# Nanobody changes against an acyl carrier protein

The target, an acyl carrier protein from Bacillaceae: MNRLEIEKKLQIAISNCLNVNIDFNQIGKEDNLFSLGLDSVQGIKLLVVIEEQFDIEFYDDEYSLENFKSIGSIINLIQSHVSSATPEI

The starting nanobody binder, numbered sequentially along its chain: QVQLQESGGGLVQAGDSLRLSCTTSGSTDRIRIMGWFRQAPGEEREFGASISKRGHIIYADSVKGRFTISRDNAKNTVYLQMNSLKAEDTAVYYCAALTVEKEHRGELEFYWGQGTQVTVSS

Modelled complex:
């Protein structure tokens, strides 16, 4: 899964967690999502939604609300899990 | 369809310890995270601690080092051990379960207990 596919899928997940339509063209990748309306309850929900939607398992040191403060930090985290697969061939 | 029942709240002095319990029943196999949130009067419900199905634990910075979340799967019970309590820890503490809803694939719902009052006097 490439970075553009990750970003589009993530935008859908964030919209569902906030239960609103969001114009992601108006949000910078480093903008703080908690300042945009993501509270701590929704932050926990988003963490789990990402694991379910991307079929990934975060490590203990990644399992924190700090990693979900911005779209950019979330994309980087997801990308590290989907890009780290070892080729079998 | 998850039911949650909290217990263990009360009135204590600053510096004391208290242990909260939360027993779950119903469709517990769908639970991804159990946790504790708290709400002081006039404030939003605030995250305290959580434990995932796989055993990953998150603490809010305000309780890290003082609170410990644990789980007893045989009893369907999650605990919050609260040490070194401060007046600022005074709140209603809610047990929560974040579940996967099978009919709405990719949708998650919080189930909440009724809450238990913790009051810390100085």
């Amino acid at each position: 899964m490439n970075r553009l596919e990750i970003e589009k899928k993530l935008q859908i997940a964030i919209s569902n967690c906030l239960n609103v339509n969001i114009d992601f063209n108006q949000i910078g990748k480093e903008d703080n999502l908690f300042s945009l309306g993501l509270d701590s309850v929704q932050g926990i929900k988003l963490l789990v939604v990402i694991e379910e939607q991307f079929d990934i398992e975060f490590y203990d040191d990644e399992y924190s609300l700090e990693n979900f403060k911005s779209i950019g930090s979330i994309i980087n985290l997801i990308q590290s899990h989907v890009s780290s697969a070892t080729p079998e061939i | 369809q998850v039911q949650l029942q909290e217990s263990g709240g009360g009135l204590v002095q600053a510096g004391d310890s208290l242990r909260l319990s939360c027993t779950t029943s119903g469709s517990t196999d769908r639970i991804r995270i159990m946790g504790w949130f708290r709400q002081a009067p006039g404030e939003e419900r605030e995250f305290g601690a959580s434990i995932s199905k796989r055993g990953h634990i998150i603490y809010a910075d305000s309780v890290k080092g003082r609170f410990t979340i644990s789980r007893d799967n045989a009893k369907n019970t999650v605990y919050l051990q609260m040490n070194s309590l401060k007046a600022e820890d005074t709140a209603v503490y809610y047990c929560a379960a974040l579940t996967v809803e099978k009919e709405h694939r990719g949708e998650l719902e919080f189930y909440w207990g009724q809450g238990t009052q913790v009051t810390v006097s100085s």

All structures and effects on binding here are a prediction model's informed guesses, not measurements.

## CDR2 and CDR3

The first step made S52I and R54N in the binder's CDR2. S52 had rested against target Y63, while R54 formed salt bridges with target E51 and E57. The pair was computed to be unfavorable, so the starting design remained the incumbent, the best so far. I52 still touched Y63, and N54 hydrogen-bonded to E57 and Y63. Losing a positive charge may have mattered, but so may the bulkier residue at 52.

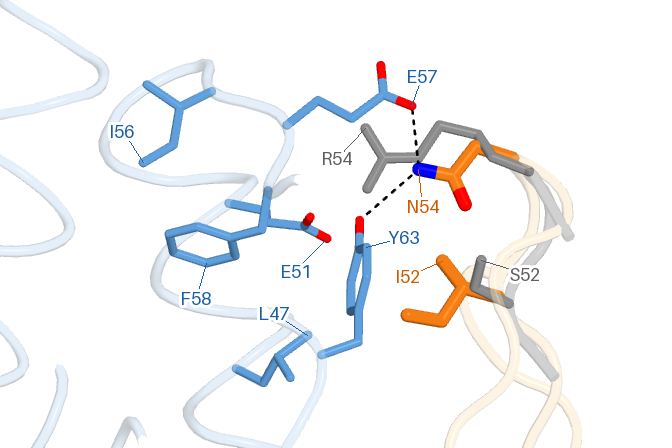
R54N and S52I near target E51, E57 and Y63, with old side chains gray, new ones orange and target residues blue. The close-ups each come from a single predicted structure, whose polar contacts are dashed; the text goes by what most predictions agree on, which may be fewer bonds.

Next came I57Y, at a CDR2 residue that only grazed target Y63, and F110K, at a CDR3 ring lying on target V41 and I44. This was computed to be strongly unfavorable and was dropped. No reliable pose emerged. Plausibly, lysine suited that hydrophobic patch poorly, especially beside the positive target K45.

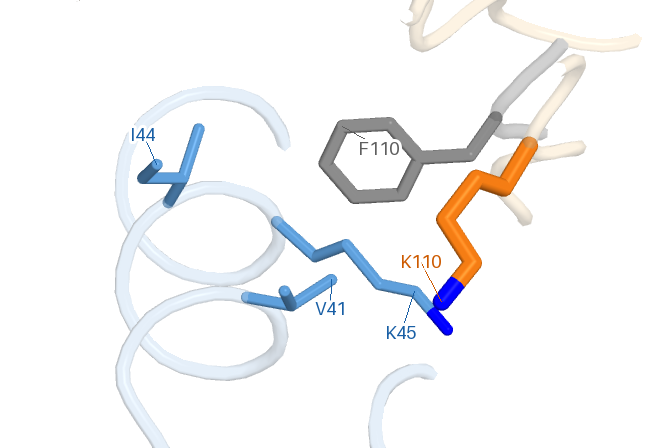
F110K with target V41, I44 and K45.

L98E and E109D both altered CDR3. L98 had nestled against target I44, K45 and V48, whereas E109 had no lasting contact. Computed to be highly unfavorable, the step was discarded. The model could not place this binder confidently, perhaps because burying a carboxylate among nonpolar groups is costly.

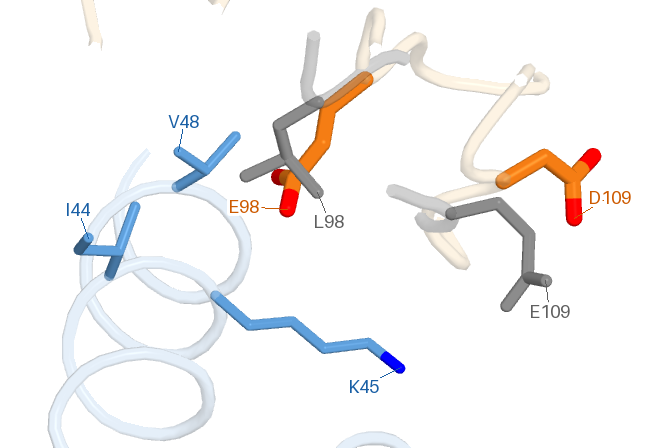
L98E and E109D with target I44, K45 and V48.

## The face around target V41 and V48

I33T and L108R followed. In CDR1, I33 had touched target I44, V48 and Y63. In CDR3, L108 had covered K45, V48 and V49, with a backbone hydrogen bond to K45. The result was computed to be very unfavorable, and the incumbent stayed. The pose was again uncertain; both changes made hydrophobic contact residues more polar, which may explain it.

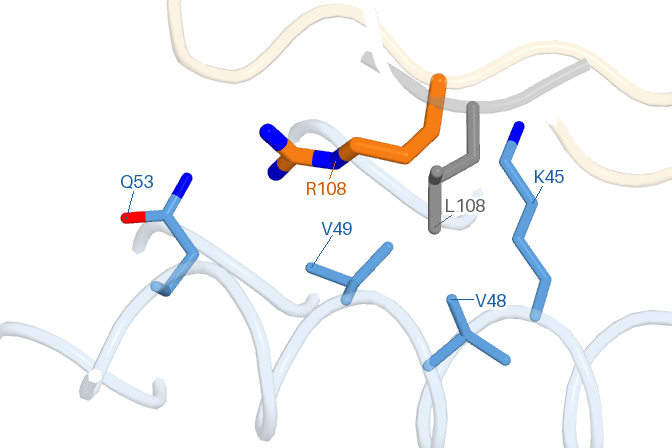
L108R with target K45, V48, V49 and Q53.

I33L and F110Y revisited the isoleucine on target I44, V48 and Y63 and the ring on V41 and I44. They were computed to be favorable, and both entered the new incumbent. L33 kept I44 and V48, while Y110 lay against V41 and K45 and hydrogen-bonded to the V41 backbone. Tyrosine probably helped by adding a polar anchor to an aromatic ring, though leucine may share the credit.

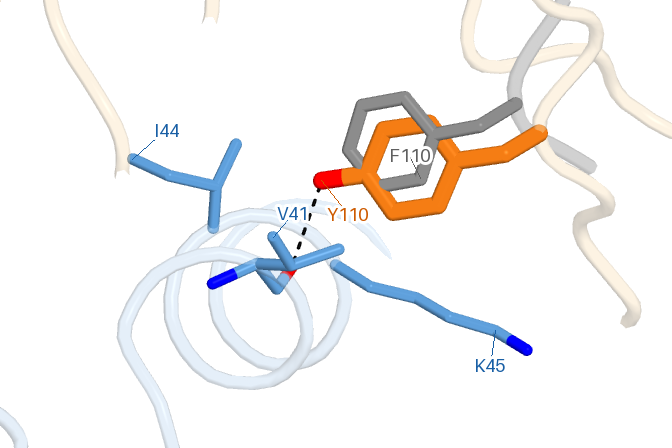
F110Y with target V41, I44 and K45.

## CDR1 and CDR2 beside the acidic residues and Y63

R32K changed a residue that touched target V48 and formed a salt bridge with E52, and I58N changed one resting on target Y63. The step was computed to be neutral and was not kept. K32 preserved the salt bridge and N58 still met Y63, suggesting that either positive side chain could serve at 32 and that 58 tolerated polarity.

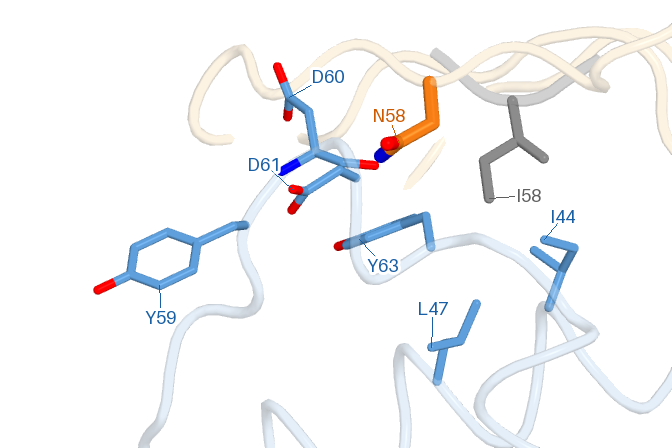
I58N with target I44, L47, D60 and Y63.

R54S removed the arginine paired with target E51 and E57, while E101S altered a CDR3 residue without a stable contact. The effect was computed to be about neutral, leaving the incumbent in place. S54 hydrogen-bonded to E57. The salt bridges thus seemed dispensable, unless removing the binder's negative E101 offset their loss near this acidic target.

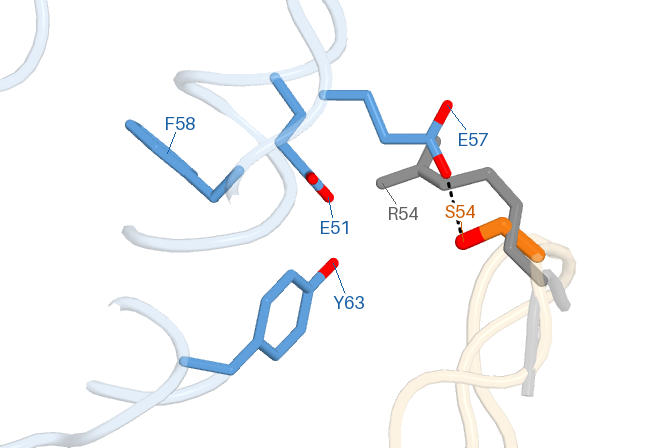
R54S with target E51, E57, F58 and Y63.

R32Y replaced the partner of target E52, and S50M lengthened a CDR2 residue that brushed target I44. Together they were computed to be unfavorable and were set aside. Y32 kept V48 and hydrogen-bonded to E51, but the salt bridge vanished, a possible cause. M50 still hardly reached I44, and binder L33 and Y110 lost their respective contacts with I44 and K45.

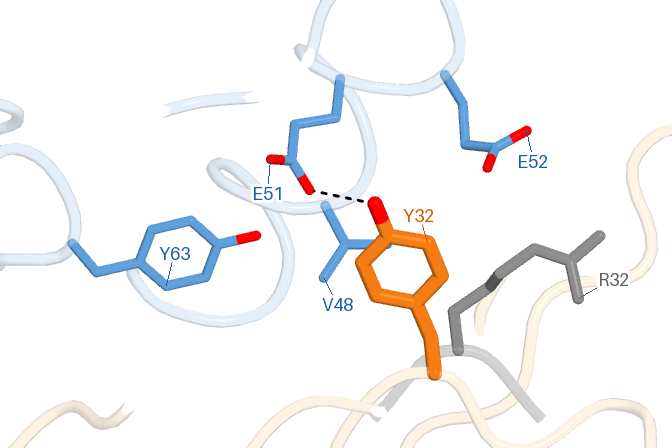
R32Y with target V48, E51, E52 and Y63.

S52E changed the serine against target Y63, and R105Y changed a CDR3 residue with no persistent contact. This step was computed to make little difference and was not adopted. Binder E52 still lay on Y63, Y105 found no steady partner, and binder R32 gained a salt bridge with target E51. Position 52 apparently had room for a longer polar side chain.

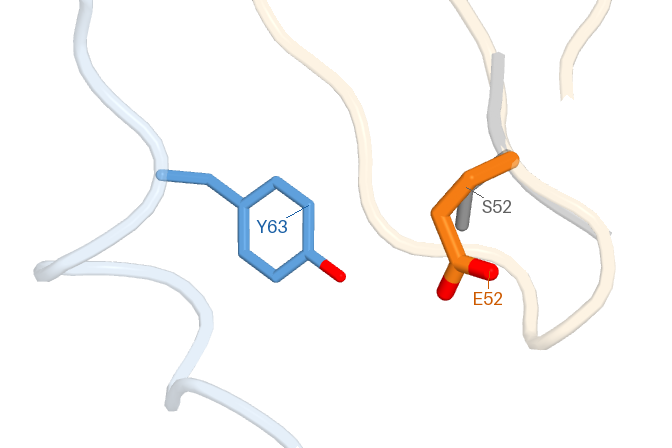
S52E with target Y63.

H56F and I58W altered the binder residues beside target Y63; H56 had also hydrogen-bonded to target D60. The combination was computed to be unfavorable and was rejected. F56 touched D60 and Y63 without that bond, while W58 reached I44, L47 and Y63 and bonded to the Y63 backbone. These richer contacts did not explain the result.

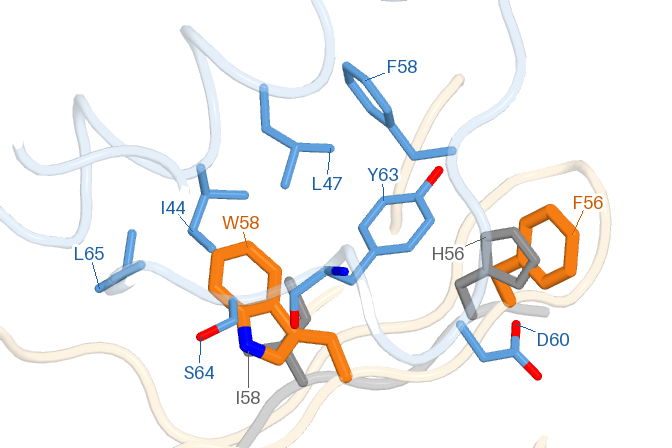
I58W and H56F with target I44, L47, D60 and Y63.

Then came S52N, at the serine on target Y63, with H56I, at the histidine touching Y63 and bonded to D60. This pair was computed to be favorable and was carried into a new incumbent. N52 added a hydrogen bond to Y63, I56 settled against D60 and Y63, and binder R54 gained a hydrogen bond to the target F58 backbone. Meeting both the polar and nonpolar character of tyrosine may have helped, although neither change was tested alone.

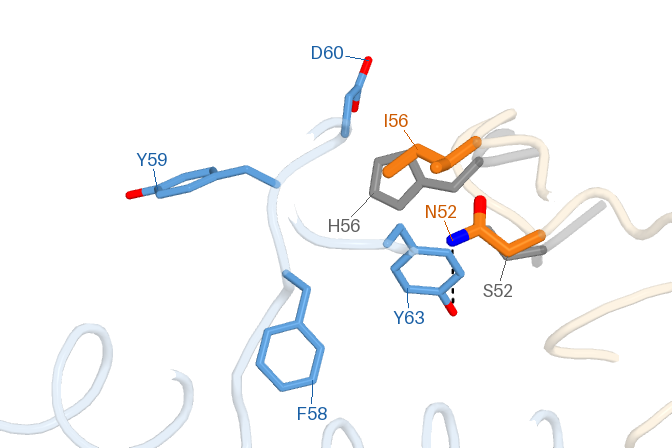
H56I and S52N with target F58, Y59, D60 and Y63.

## CDR3 and its neighbors along the target helix

R32Y returned, now with L108M. R32 had held its salt bridge to target E52, and L108 had covered V48, V49 and E52 while bonding to K45 through the backbone. The outcome was computed to be unfavorable, and neither change was retained. M108 preserved the leucine's contacts, while Y32 touched V48 and E52 without a charge pair, making the lost salt bridge the likelier cause.

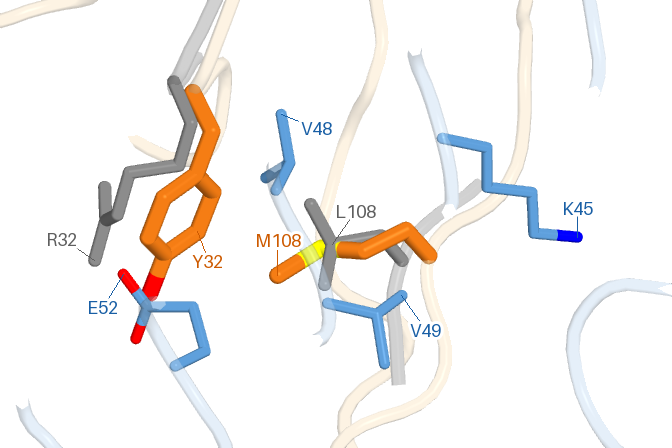
L108M and R32Y with target K45, V48, V49 and E52.

G106Q enlarged a CDR3 glycine that skimmed target V49, E52 and Q53, and L108D replaced the leucine on V48, V49 and E52. Computed to be unfavorable, they left the incumbent unchanged. Q106 made no lasting contact, and D108 kept only V49, losing the bond to K45. A short acid was probably a poor cover for valines next to a glutamate.

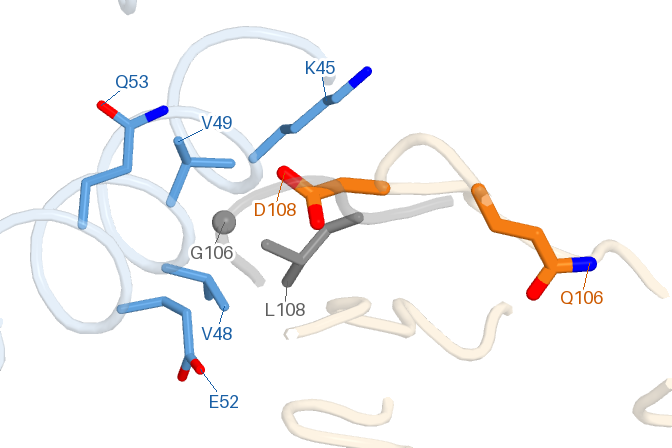
L108D and G106Q with target K45, V48, V49, E52 and Q53.

R32W and Y110V exchanged the arginine paired with target E52 and the tyrosine that touched V41 and K45 and bonded to their backbone. The step was computed to be strongly unfavorable and was abandoned. W32 lay on V48, E51 and E52 with no salt bridge, V110 touched only K45, and binder L108 lost its bond to K45. Removing polar anchors at both sites likely compounded the cost.

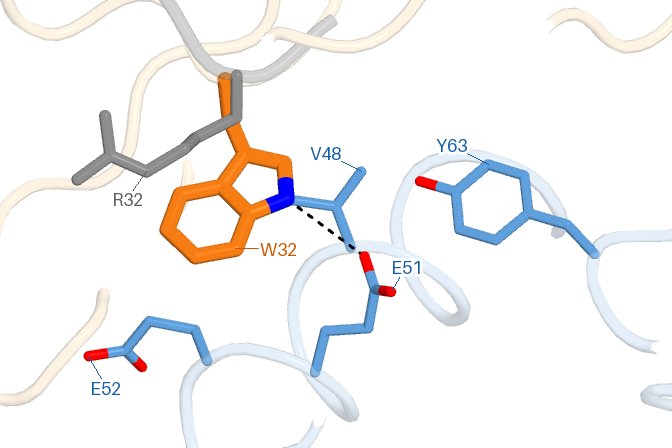
R32W with target V48, E51, E52 and Y63.

R54Y changed an arginine engaged with target E51, E57 and the F58 backbone, and G106V changed the glycine near V49, E52 and Q53. These were computed to be unfavorable and went no further. Y54 kept only E57, and V106 met target E52, which binder L108 no longer touched. Binder N52 and K53 gained polar contacts with target E51 and E52, respectively. Since serine had been tolerated at 54, added bulk at either site may have mattered more than charge.

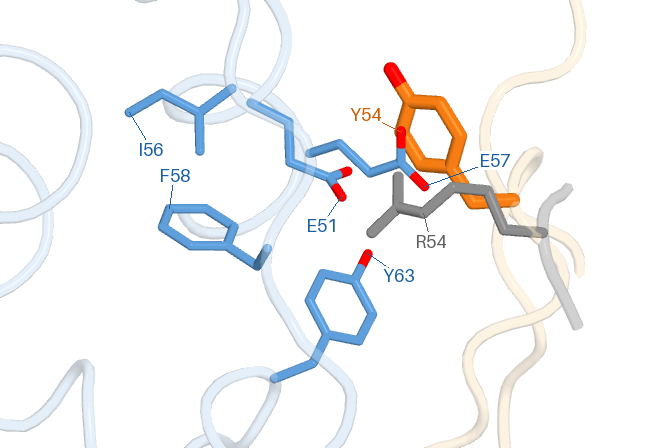
R54Y with target E51, E57, F58 and Y63.

I57P altered a binder residue with no steady contact, and L98I reshaped the leucine on target K45 and V48. The incumbent held, as the pair was computed to be unfavorable. I98 additionally reached I44 and P57 grazed Y63, while binder F47 lost its packing against target S40. The contacts offered little explanation, though proline may have strained CDR2.

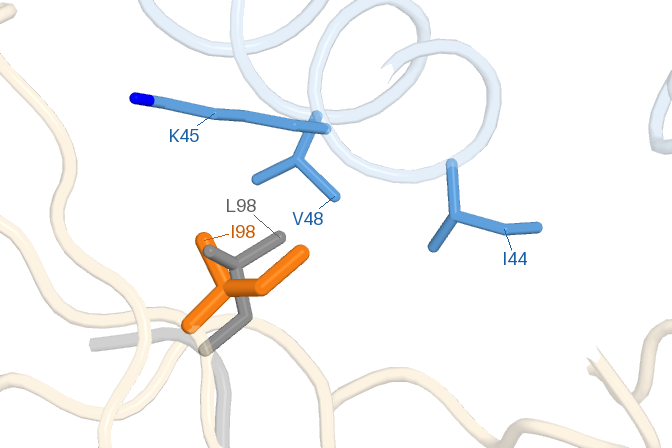
L98I with target I44, K45 and V48.

L108A and Y110L shrank the leucine over target V48, V49 and E52 and the tyrosine on V41 and K45. The effect was computed to be severely unfavorable, and both were discarded. A108 touched only K45, L110 scarcely reached V41, and the backbone hydrogen bonds at both sites disappeared. The smaller side chains probably left much of the helix uncovered.

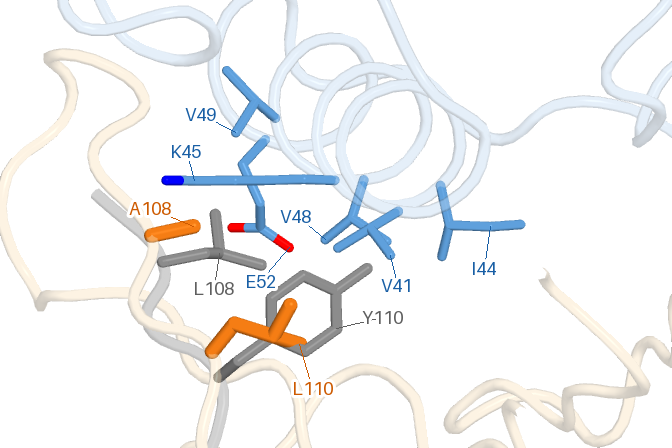
L108A and Y110L with target V41, K45, V48, V49 and E52.

G106Y and Y110I replaced the glycine near target V49, E52 and Q53 and the tyrosine anchored at V41 and K45. They were computed to be unfavorable and were not kept. Y106 reached Q53, but I110 retained only K45, and binder L108 lost its K45 bond and E52 contact. The same losses had accompanied valine at 110, suggesting that the ring helped seat the loop.

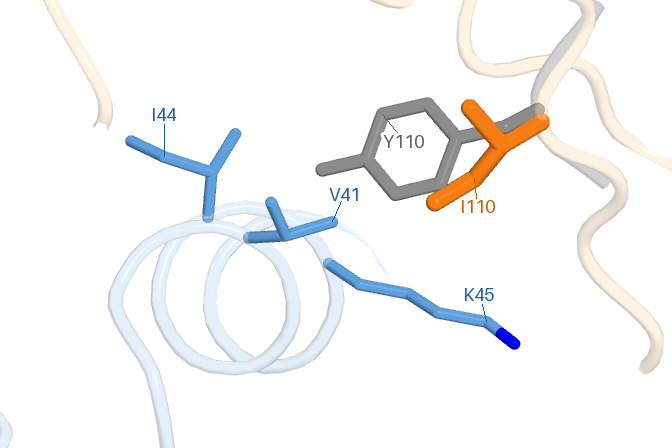
Y110I with target V41, I44 and K45.

## The whole interface

The best design carried I33L, S52N, H56I and F110Y: QVQLQESGGGLVQAGDSLRLSCTTSGSTDRIRLMGWFRQAPGEEREFGASINKRGIIIYADSVKGRFTISRDNAKNTVYLQMNSLKAEDTAVYYCAALTVEKEHRGELEYYWGQGTQVTVSS

It was computed to be far more favorable than the start, with moderate confidence in its predicted interface.

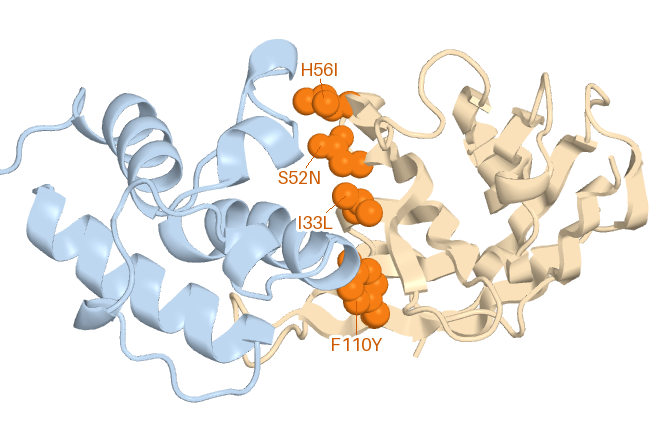
The final complex, with the target pale blue, the binder pale orange and the changed side chains as orange spheres.

The predictions favored hydrophobic cover over target V41, I44, V48 and V49, supplied by binder L33, L98 and L108 and the untested framework residues F37, F47 and W112. At binder 110 they favored an aromatic ring, especially tyrosine bonded to the target backbone. Around that core, they favored a positive residue at 32 facing target E52, and N52 with I56 against target Y63. Binder 54 and 58 appeared to tolerate small polar side chains.

Because changes came in pairs, individual costs remained inferences. The predictions argued against charge at binder 98, 108 or 110, a smaller residue at 108, aliphatic residues at 110, aromatics at 32, threonine at 33, paired large rings at 56 and 58, and replacing G106 or I57.